# Fitting a nanobody to a peptidylprolyl isomerase

The site on this eukaryotic peptidylprolyl isomerase posed a problem of mixed chemistry. Aromatic rings, prolines and aliphatic side chains lay among charged groups, so a nanobody had to cover greasy surface without stranding polar atoms away from water. All structures here were computed, and every change in binding reflects a model's assessment of the interface, not a measurement.

Target: PQAGDLIKLKYKAYLPSGQMFDSSEGPGRKPIAAKFKKQPILNPGVEEALATMKEGGKRVIQVPPAMAYGEKGIKIETKDGGSEYLVPPNAKLQYELELLSV

Starting nanobody: QVQLQESGGGLVQAGGSLRLSCAASAAISGFYLMGWYRQAPGKERAAAAAALGPGSVYAADSVKGRFTISRDNAKNTVYLQMNSLKPEDTAVYYCAAGYYGDDGLEYWGQGTQVTVSS

The two are predicted to dock like this:
């Protein structure tokens, strides 16, 4: 895709444990529609991969924490009012990407 | 430096709704991470809702289906629509934003109190 192209992207995102923490396919979810290089798309690691993909392409990538969510990770609220990590500190992530359209 | 200012908090009865606003002093279209965190007395501050990018929105199970995060890039403003409020939603709500990696959620607002009475 070129900068400014409206793309549609399916993805599944996994923790190092293999647990899926995010995807475009859950209830109420749909592929990301975004203007390439004009809007942030997930993280810089995913954007780097998209730059070399073609319409209809599929790719599995590994994203280092420095290009994702770093040593802070992402903390979310638990039902008991405490917290737990959606993405742990220093997590290297795996994304399965499918570029549906350009 | 980016400054974030929350507004829209207050006292509301259970079952009611509130819309929080977070005005940013600079363009928010470049932020990869945006979220609404909250901290009740005696609890840790944690995300109630977060946007991990366009179309990638996460909500804690405790607020799923009731809270919706959105943003208006033209106004540099992030919103949190809170419906069907419960007393346990009582907390100070913080807007947070940032880029990626170790500098993640770098910018934080001052907080706005939301109190839900029964």
């Amino acid at each position: 895709p070129q900068a400014g192209d409206l793309i549609k992207l399916k993805y599944k995102a996994y923790l190092p444990s293999g647990q899926m923490f995010d995807s475009s396919e859950g209830p109420g979810r749909k592929p990301i529609a975004a203007k390439f290089k004009k809007q942030p798309i997930l993280n810089p690691g995913v954007e780097e991969a998209l730059a070399t993909m073609k319409e209809g392409g599929k790719r599995v990538i590994q994203v280092p924490p420095a290009m994702a969510y770093g040593e802070k990770g992402i903390k979310i609220e638990t039902k008991d009012g405490g917290s737990e990590y959606l993405v742990p500190p220093n997590a290297k992530l795996q994304y399965e990407l499918e570029l549906l359209s350009v | 430096q980016v400054q974030l200012q929350e507004s829209g908090g207050g006292l509301v009865q259970a079952g009611g709704s509130l819309r929080l606003s977070c005005a940013a002093s600079a363009a928010i279209s470049g932020f990869y991470l945006m979220g609404w965190y909250r901290q009740a007395p005696g609890k840790e501050r944690a995300a109630a809702a977060a946007a991990l990018g366009p179309g990638s929105v996460y909500a804690a199970d405790s607020v799923k289906g009731r809270f919706t995060i959105s943003r208006d890039n033209a106004k540099n403003t992030v919103y949190l629509q809170m419906n069907s409020l419960k007393p346990e939603d009582t907390a100070v709500y913080y807007c947070a934003a940032g880029y990626y990696g170790d500098d993640g959620l770098e910018y934080w607002g001052q907080g706005t109190q939301v109190t839900v009475s029964s």

Numbering runs sequentially along each chain. At the start, the binder's framework gripped the target's strand from Lys75 to Glu77, CDR2 reached Tyr11 and Asp22, and CDR1 and CDR3 met Asn43 and Pro44. Each round mutated the template, meaning the best binder so far, and was compared with it.

Round 1. As a result of mutating isoleucine 28 to threonine and proline 54 to aspartate, predicted affinity decreased. The binder's Pro54 had rested against the target's Ala34 and Pro40, while Ile28 had no lasting partner. The variant could not be placed reliably, but a charge on that nonpolar patch may have been costly. The template stayed.

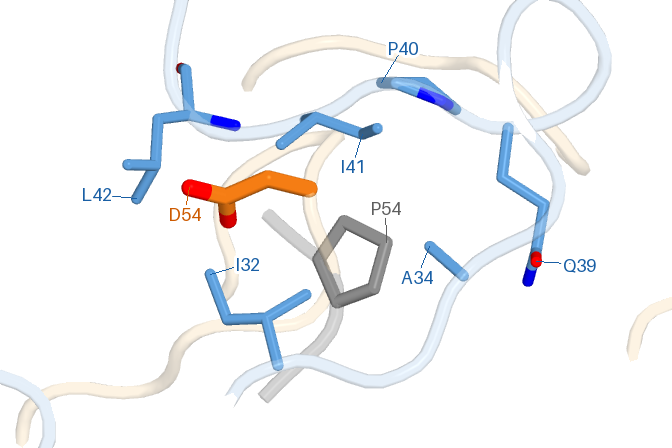
Proline 54 to aspartate, overlaid on the earlier pose near Ala34 and Pro40, with the old side chain gray, the new one orange and target residues blue. These views use one predicted model apiece and draw its polar contacts as dashes; the discussion ignores those that don't recur across predictions.

Round 2. With tyrosine 100 changed to aspartate and glycine 101 to arginine, the binder was predicted to bind about as well as before. Asp100 only grazed the target's Pro44, where the tyrosine had lain, and Arg101 found no stable partner. A new contact between the binder's Tyr32 and the target's Leu42 perhaps compensated. Neither mutation was kept.

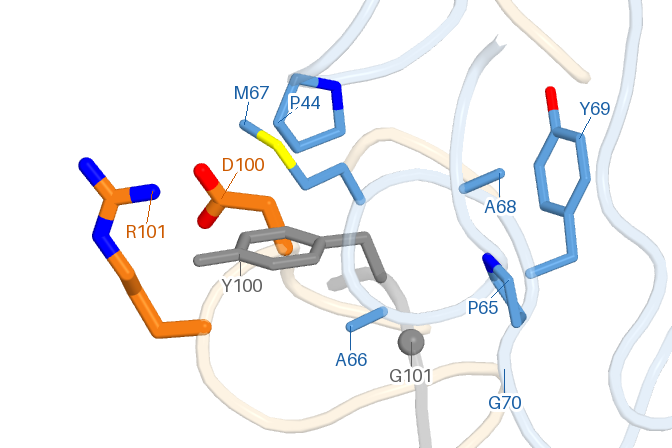
Tyrosine 100 to aspartate and glycine 101 to arginine, near the target's Pro44 and Ala66.

Round 3. With leucine 52 to isoleucine and serine 56 to aspartate, the modelled association seemed to deteriorate. Ser56 had hydrogen-bonded to the target's Tyr11 and Asp22, and Leu52 had made only glancing contacts. No dependable pose emerged, though repulsion between the new carboxylate and Asp22 was a plausible cause. The template stood.

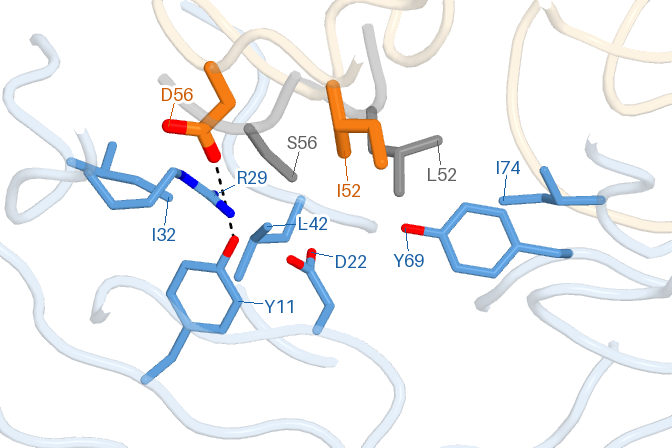
Serine 56 to aspartate and leucine 52 to isoleucine, with the target's Tyr11, Asp22 and Tyr69.

Round 4. After glycine 30 went to aspartate and leucine 52 to phenylalanine, the predicted complex stayed intact as before. The larger Phe52 settled against the target's Tyr69 and Ile74, but the binder's Pro54 lost the target's Ala34, possibly an even trade. Position 30 still just brushed the target's Pro40. The pair was dropped.

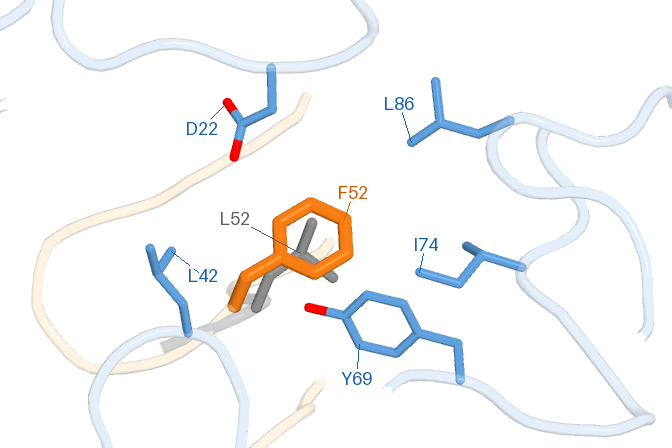
Leucine 52 to phenylalanine beside the target's Tyr69 and Ile74.

Round 5. Changing leucine 52 to isoleucine and tyrosine 58 to tryptophan lowered predicted affinity. Tyr58 had leaned on the target's Ile76 and Leu86, and the variant had no trustworthy pose. Tryptophan may have been too bulky, although Ile52 had now appeared in two setbacks and was equally suspect. Both were discarded.

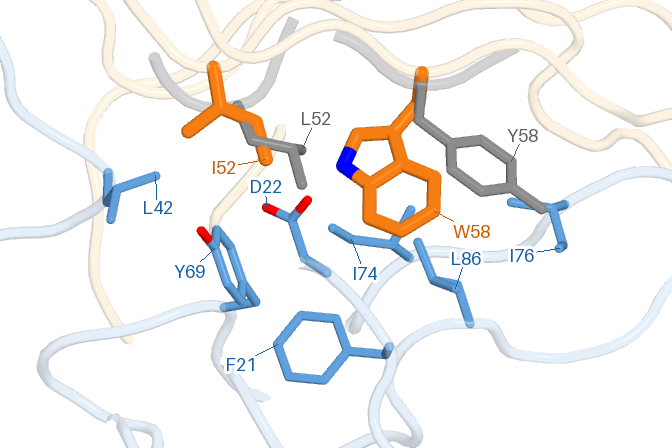
Tyrosine 58 to tryptophan and leucine 52 to isoleucine, near the target's Ile74, Ile76 and Leu86.

Round 6. As for glycine 30 to phenylalanine and tyrosine 100 to phenylalanine, the binder ended up with similar predicted binding. Phe100 preserved the contact with the target's Pro44, suggesting that the hydroxyl mattered little in this pose. Phe30 hardly reached the target's Pro40. The template was unchanged.

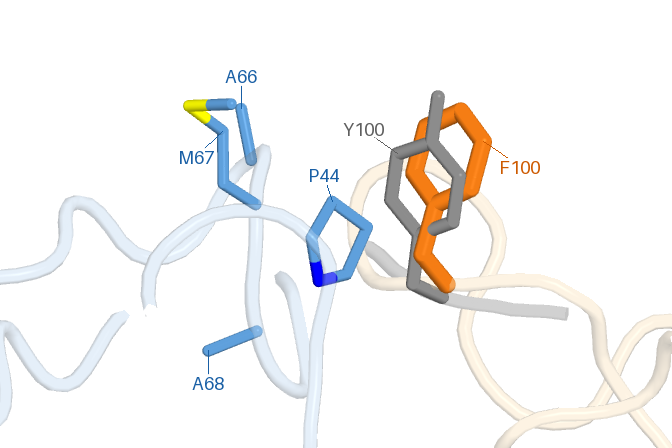
Tyrosine 100 to phenylalanine next to the target's Pro44.

Round 7. With isoleucine 28 and proline 54 both mutated to glycine, the computed association seemed to hold. Position 28 remained uninvolved. Gly54 gave up proline's nonpolar contacts but formed a backbone hydrogen bond with the target's Pro40, and the binder's Asp102 made another with the target's Glu71. These may have offset the missing ring. Neither glycine was retained.

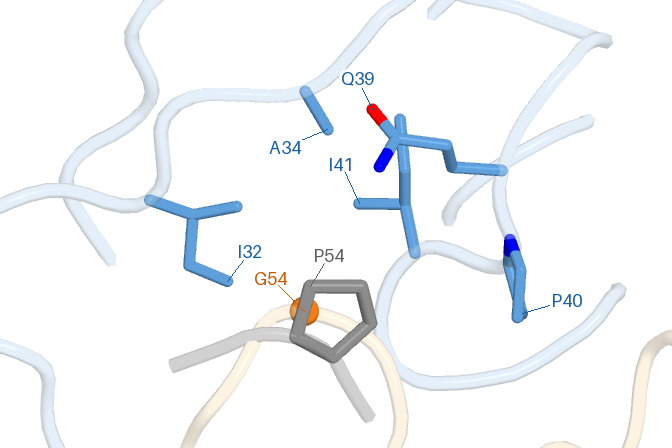
Proline 54 to glycine near the target's Ala34 and Pro40.

Round 8. Mutating glycine 30 to leucine and tyrosine 100 to phenylalanine left the modelled complex about as stable. Phe100 again covered the target's Pro44. Leu30, like the aspartate and phenylalanine before it, merely skimmed the target's Pro40, so this position probably lay too far out to matter. The template remained.

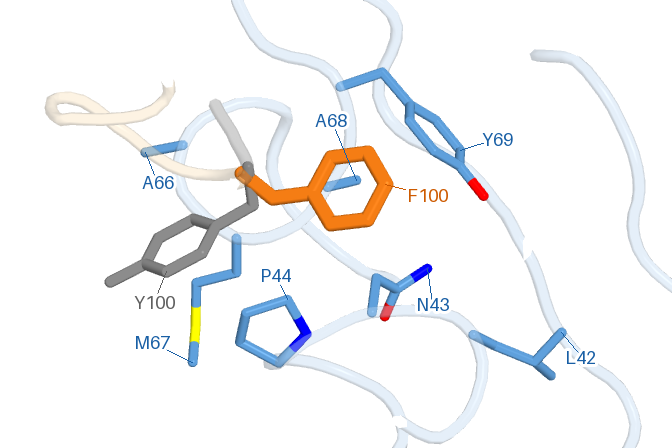
Tyrosine 100 to phenylalanine among the target's Leu42, Asn43 and Pro44.

Round 9. As a result of phenylalanine 31 to tryptophan and tyrosine 32 to isoleucine, predicted affinity fell sharply. Phe31 had scarcely met the target's Pro40, whereas Tyr32 had lain against its Asn43. Without a credible pose the cause was uncertain, but a short, branched side chain may have been a poor substitute for Tyr32's flat ring. Both were rejected.

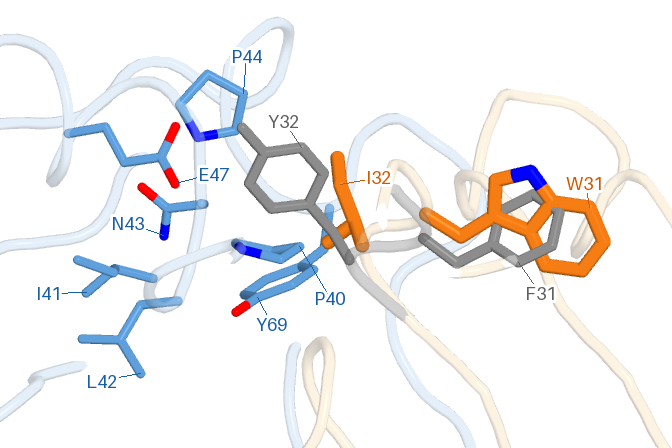
Tyrosine 32 to isoleucine and phenylalanine 31 to tryptophan, overlaid on the earlier pose near the target's Pro40 and Asn43.

Round 10. With glycine 55 changed to phenylalanine and leucine 105 to tyrosine, the binder was predicted to bind better. Where glycine had offered nothing, Phe55 nestled against the target's Tyr11, Ser23, Ser24, Arg29 and Ile32. The pose shifted, bringing the binder's Leu52 onto the target's Phe21 and Leu86. Tyr105 had no firm contact, so surface buried by Phe55 was the likelier, though unproven, explanation. This became the template.

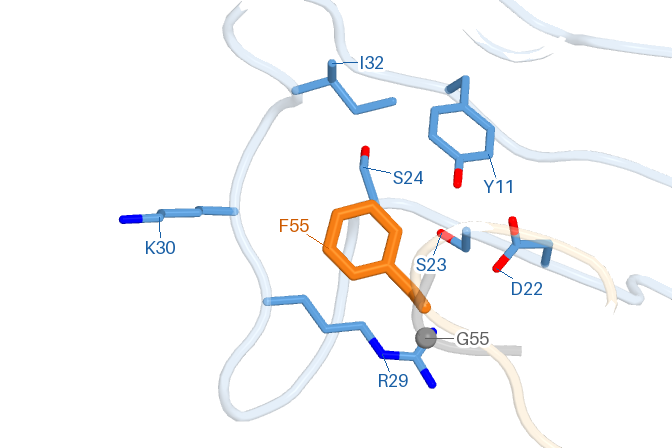
Glycine 55 to phenylalanine near the target's Tyr11, Arg29 and Ile32, with the old binder overlaid on the new pose.

Round 11. With leucine 33 to valine and tyrosine 58 to phenylalanine, the predicted association appeared to hold. Position 33 exchanged the target's Ile74 for Tyr69. Phe58 lost a hydrogen bond to the backbone of the target's Phe21 but still touched that residue and Leu86, suggesting that nonpolar contact sufficed. Neither was carried forward.

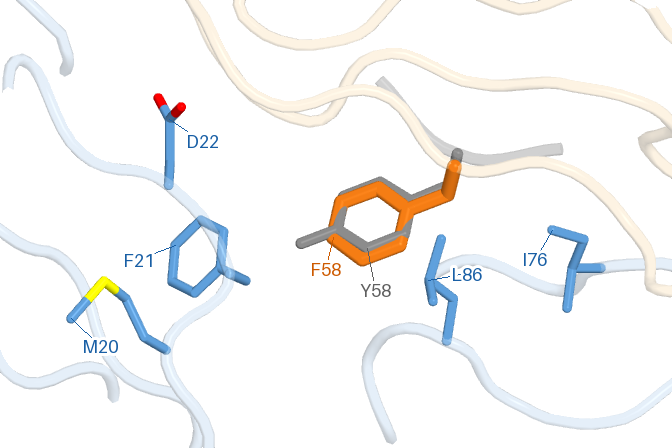
Tyrosine 58 to phenylalanine beside the target's Phe21 and Leu86.

Round 12. Owing to glycine 53 to asparagine and serine 56 to arginine, the modelled complex strengthened. As the pose shifted, Asn53 hydrogen-bonded to the target's Tyr11 and Asp22 and touched Leu42, far more than glycine had done. Arg56 replaced serine's hydrogen bonds with a salt bridge to Asp22, despite lying near the target's positive Arg29. Both plausibly complemented the carboxylate, and both entered the template.

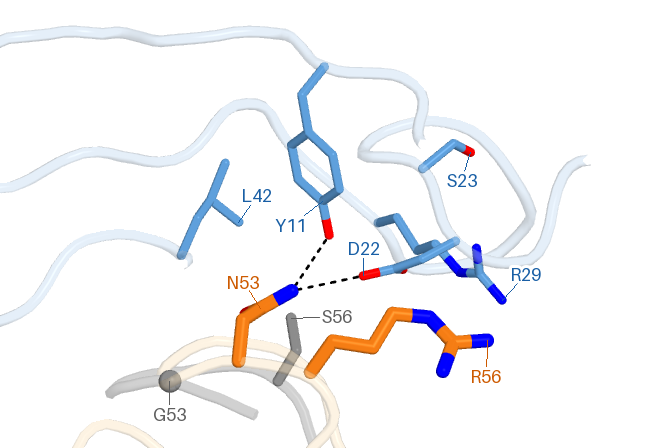
Serine 56 to arginine and glycine 53 to asparagine around the target's Tyr11, Asp22 and Arg29, with the old binder overlaid on the new pose.

Round 13. After isoleucine 28 went to threonine and aspartate 103 to glycine, predicted affinity dropped steeply. Asp103 had hydrogen-bonded to the backbone of the target's Gly70, and glycine only brushed that loop. The binder's Tyr32 also lost its bond to the target's Ala68, while gaining one to Glu47. Thr28 stayed clear of the target, so an indirect effect could not be excluded. The template stood.

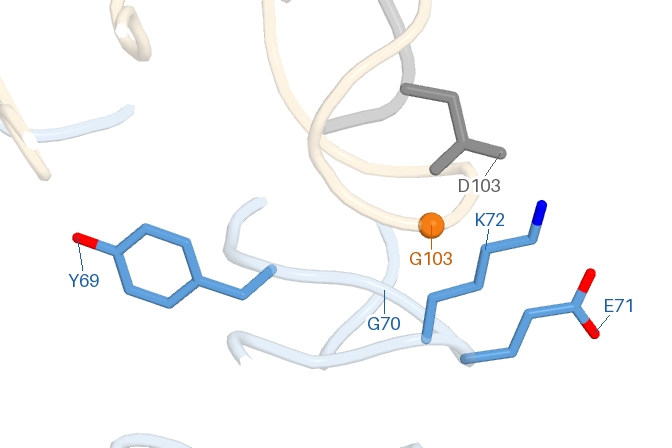
Aspartate 103 to glycine near the target's Gly70, with the old binder overlaid on the new pose.

Round 14. As for tyrosine 100 to aspartate and glycine 104 to aspartate, the binder ended up with far worse predicted binding. Tyr100 had by now been touching the target's Pro44 and hydrogen-bonding to Glu47, an acid unlikely to welcome aspartate. Asp104 lost glycine's backbone bond to the target's Ala68. Since Asp100 had been tolerated in round 2, either the changed pose or Asp104 may have been responsible. Both were dropped.

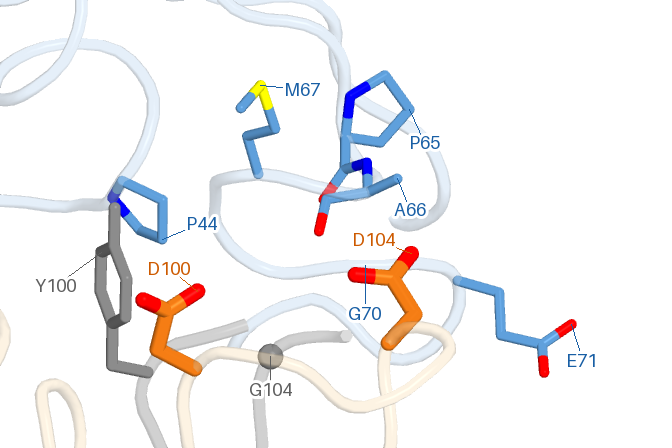
Glycine 104 and tyrosine 100 to aspartate, near the target's Pro44 and Gly70, with the old binder overlaid on the new pose.

Round 15. With tyrosine 58 to valine and aspartate 103 to glycine, the computed association seemed to improve. Val58 kept the target's Leu86 but released Ile76, and the binder's Ala60 gained contact with the target's Glu77. This time Gly103 formed a backbone hydrogen bond with the target's Ala66. Given round 13, glycine's value apparently depended on its company; the smaller valine perhaps let the binder settle differently. Both joined the template.

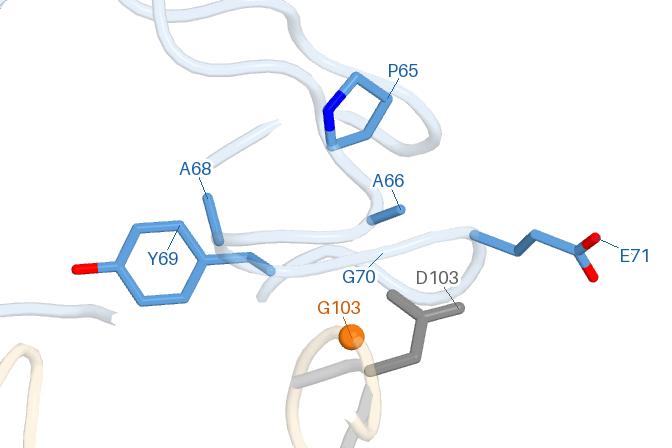
Aspartate 103 to glycine beside the target's Ala66 and Gly70.

Round 16. Owing to tyrosine 32 to asparagine and tyrosine 100 to leucine, the predicted complex weakened greatly. Tyr32 had spanned the target's Pro40, Leu42, Asn43 and Pro44 and hydrogen-bonded to Glu47, whereas Asn32 reached only Pro40. Leu100 left Pro44 for the target's Asn43, Ala68 and Tyr69. Together with round 9, this pointed toward Tyr32 as the larger loss. Neither was kept.

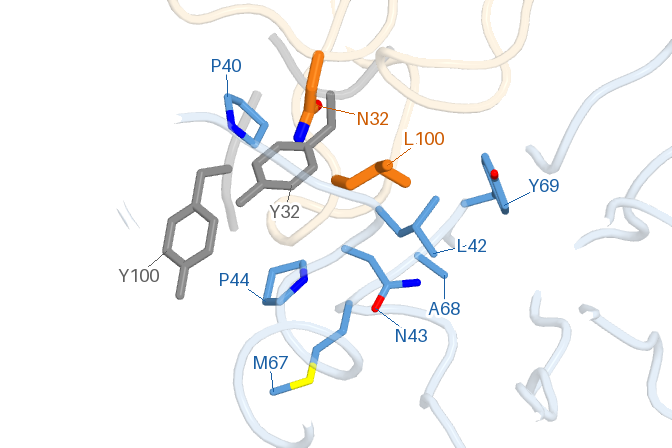
Tyrosine 32 to asparagine and tyrosine 100 to leucine, near the target's Pro40, Asn43 and Pro44.

Round 17. As a result of leucine 52 to phenylalanine and asparagine 53 to aspartate, predicted affinity plunged. Asp53 lost both of asparagine's hydrogen bonds, to the target's Tyr11 and Asp22. Phe52 reached the target's Ile74 but gave up a backbone bond to Tyr69. Phenylalanine had been tolerated in round 4, so swapping a hydrogen-bond donor for an acid near Asp22 seemed the likelier problem. The template stayed.

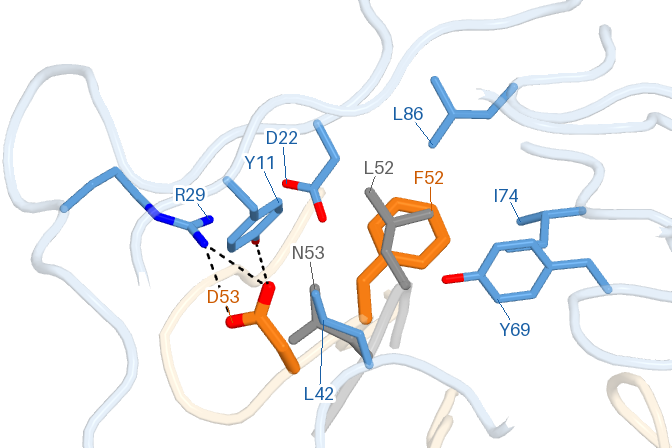
Leucine 52 to phenylalanine and asparagine 53 to aspartate, with the target's Tyr11, Asp22 and Ile74.

Round 18. With proline 54 changed to glycine and arginine 56 to threonine, the binder was expected to bind much worse. Gly54 abandoned the target's Pro40, Ile41 and Leu42, and Thr56 could not replace the salt bridge to Asp22. The binder's Leu52 and Asn53 also lost hydrogen bonds. Glycine had been harmless in round 7, but the remodelled loop may now have needed proline's rigidity, arginine's charge, or both. The pair was discarded.

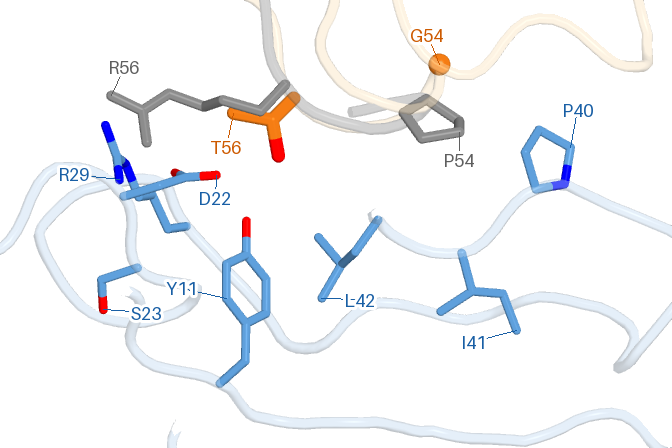
Arginine 56 to threonine and proline 54 to glycine, near the target's Asp22, Pro40 and Leu42.

Round 19. With phenylalanine 31 to tyrosine and valine 58 to methionine, the modelled association deteriorated badly. Tyr31 engaged the target's Pro40 and hydrogen-bonded to Glu47, while the binder's Tyr32 lost the target's Asn43 and Pro44. Met58, like valine, touched the target's Leu86. Tyr31 may have displaced its neighbour, though the contacts did not fully explain so large a drop. Neither was retained.

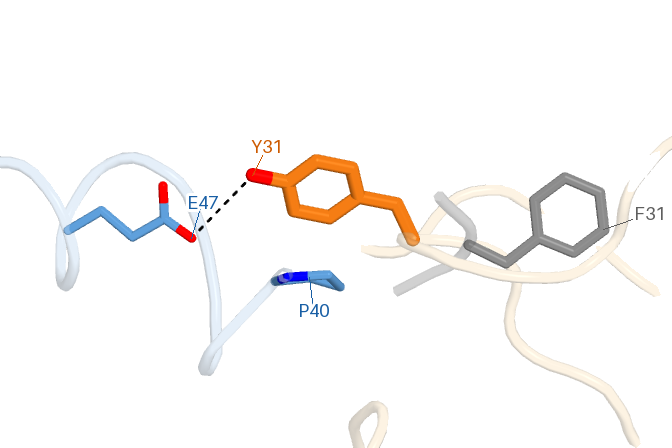
Phenylalanine 31 to tyrosine beside the target's Pro40 and Glu47.

The best design was the round 15 template, carrying Asn53, Phe55, Arg56, Val58, Gly103 and Tyr105. Its interface was modelled with confidence, and its predicted binding was far better than at the start.

Final nanobody: QVQLQESGGGLVQAGGSLRLSCAASAAISGFYLMGWYRQAPGKERAAAAAALNPFRVVAADSVKGRFTISRDNAKNTVYLQMNSLKPEDTAVYYCAAGYYGDGGYEYWGQGTQVTVSS

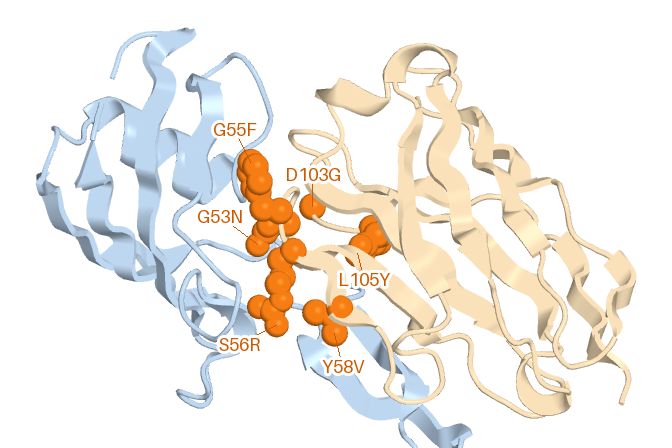
The final complex, with the target pale blue, the binder pale orange and side chains that differ from the start as orange spheres.

Mutations always came in pairs, so individual preferences remained inferences. The predictions favored a CDR2 that surrounded the target's Asp22 with a neutral hydrogen-bond donor at 53 and a positive side chain at 56. Beside these, the binder's Pro54 covered the target's Pro40, Ile41 and Leu42, and aromatic Phe55 ended up against Ile32 and Ile41. Leucine at 52 and a modest hydrophobic residue at 58 suited the target's Leu86.

Elsewhere, the models favored tyrosine at 32, stretching from the target's Pro40 to Glu47, and a ring at 100 against Pro44. Glycines at 103 and 104 bonded to the target's backbone at Ala66 and Ala68, although Gly103 depended on context. The unmutated framework held the target's Lys75 and Glu77 through backbone bonds from Ala47 and salt bridges from Glu44 and Arg38, respectively.

The predictions argued against acids at binder positions 53, 54, 56 and 104, isoleucine at 52, enlarging Phe31 and shrinking Tyr32. Position 30 offered little to gain.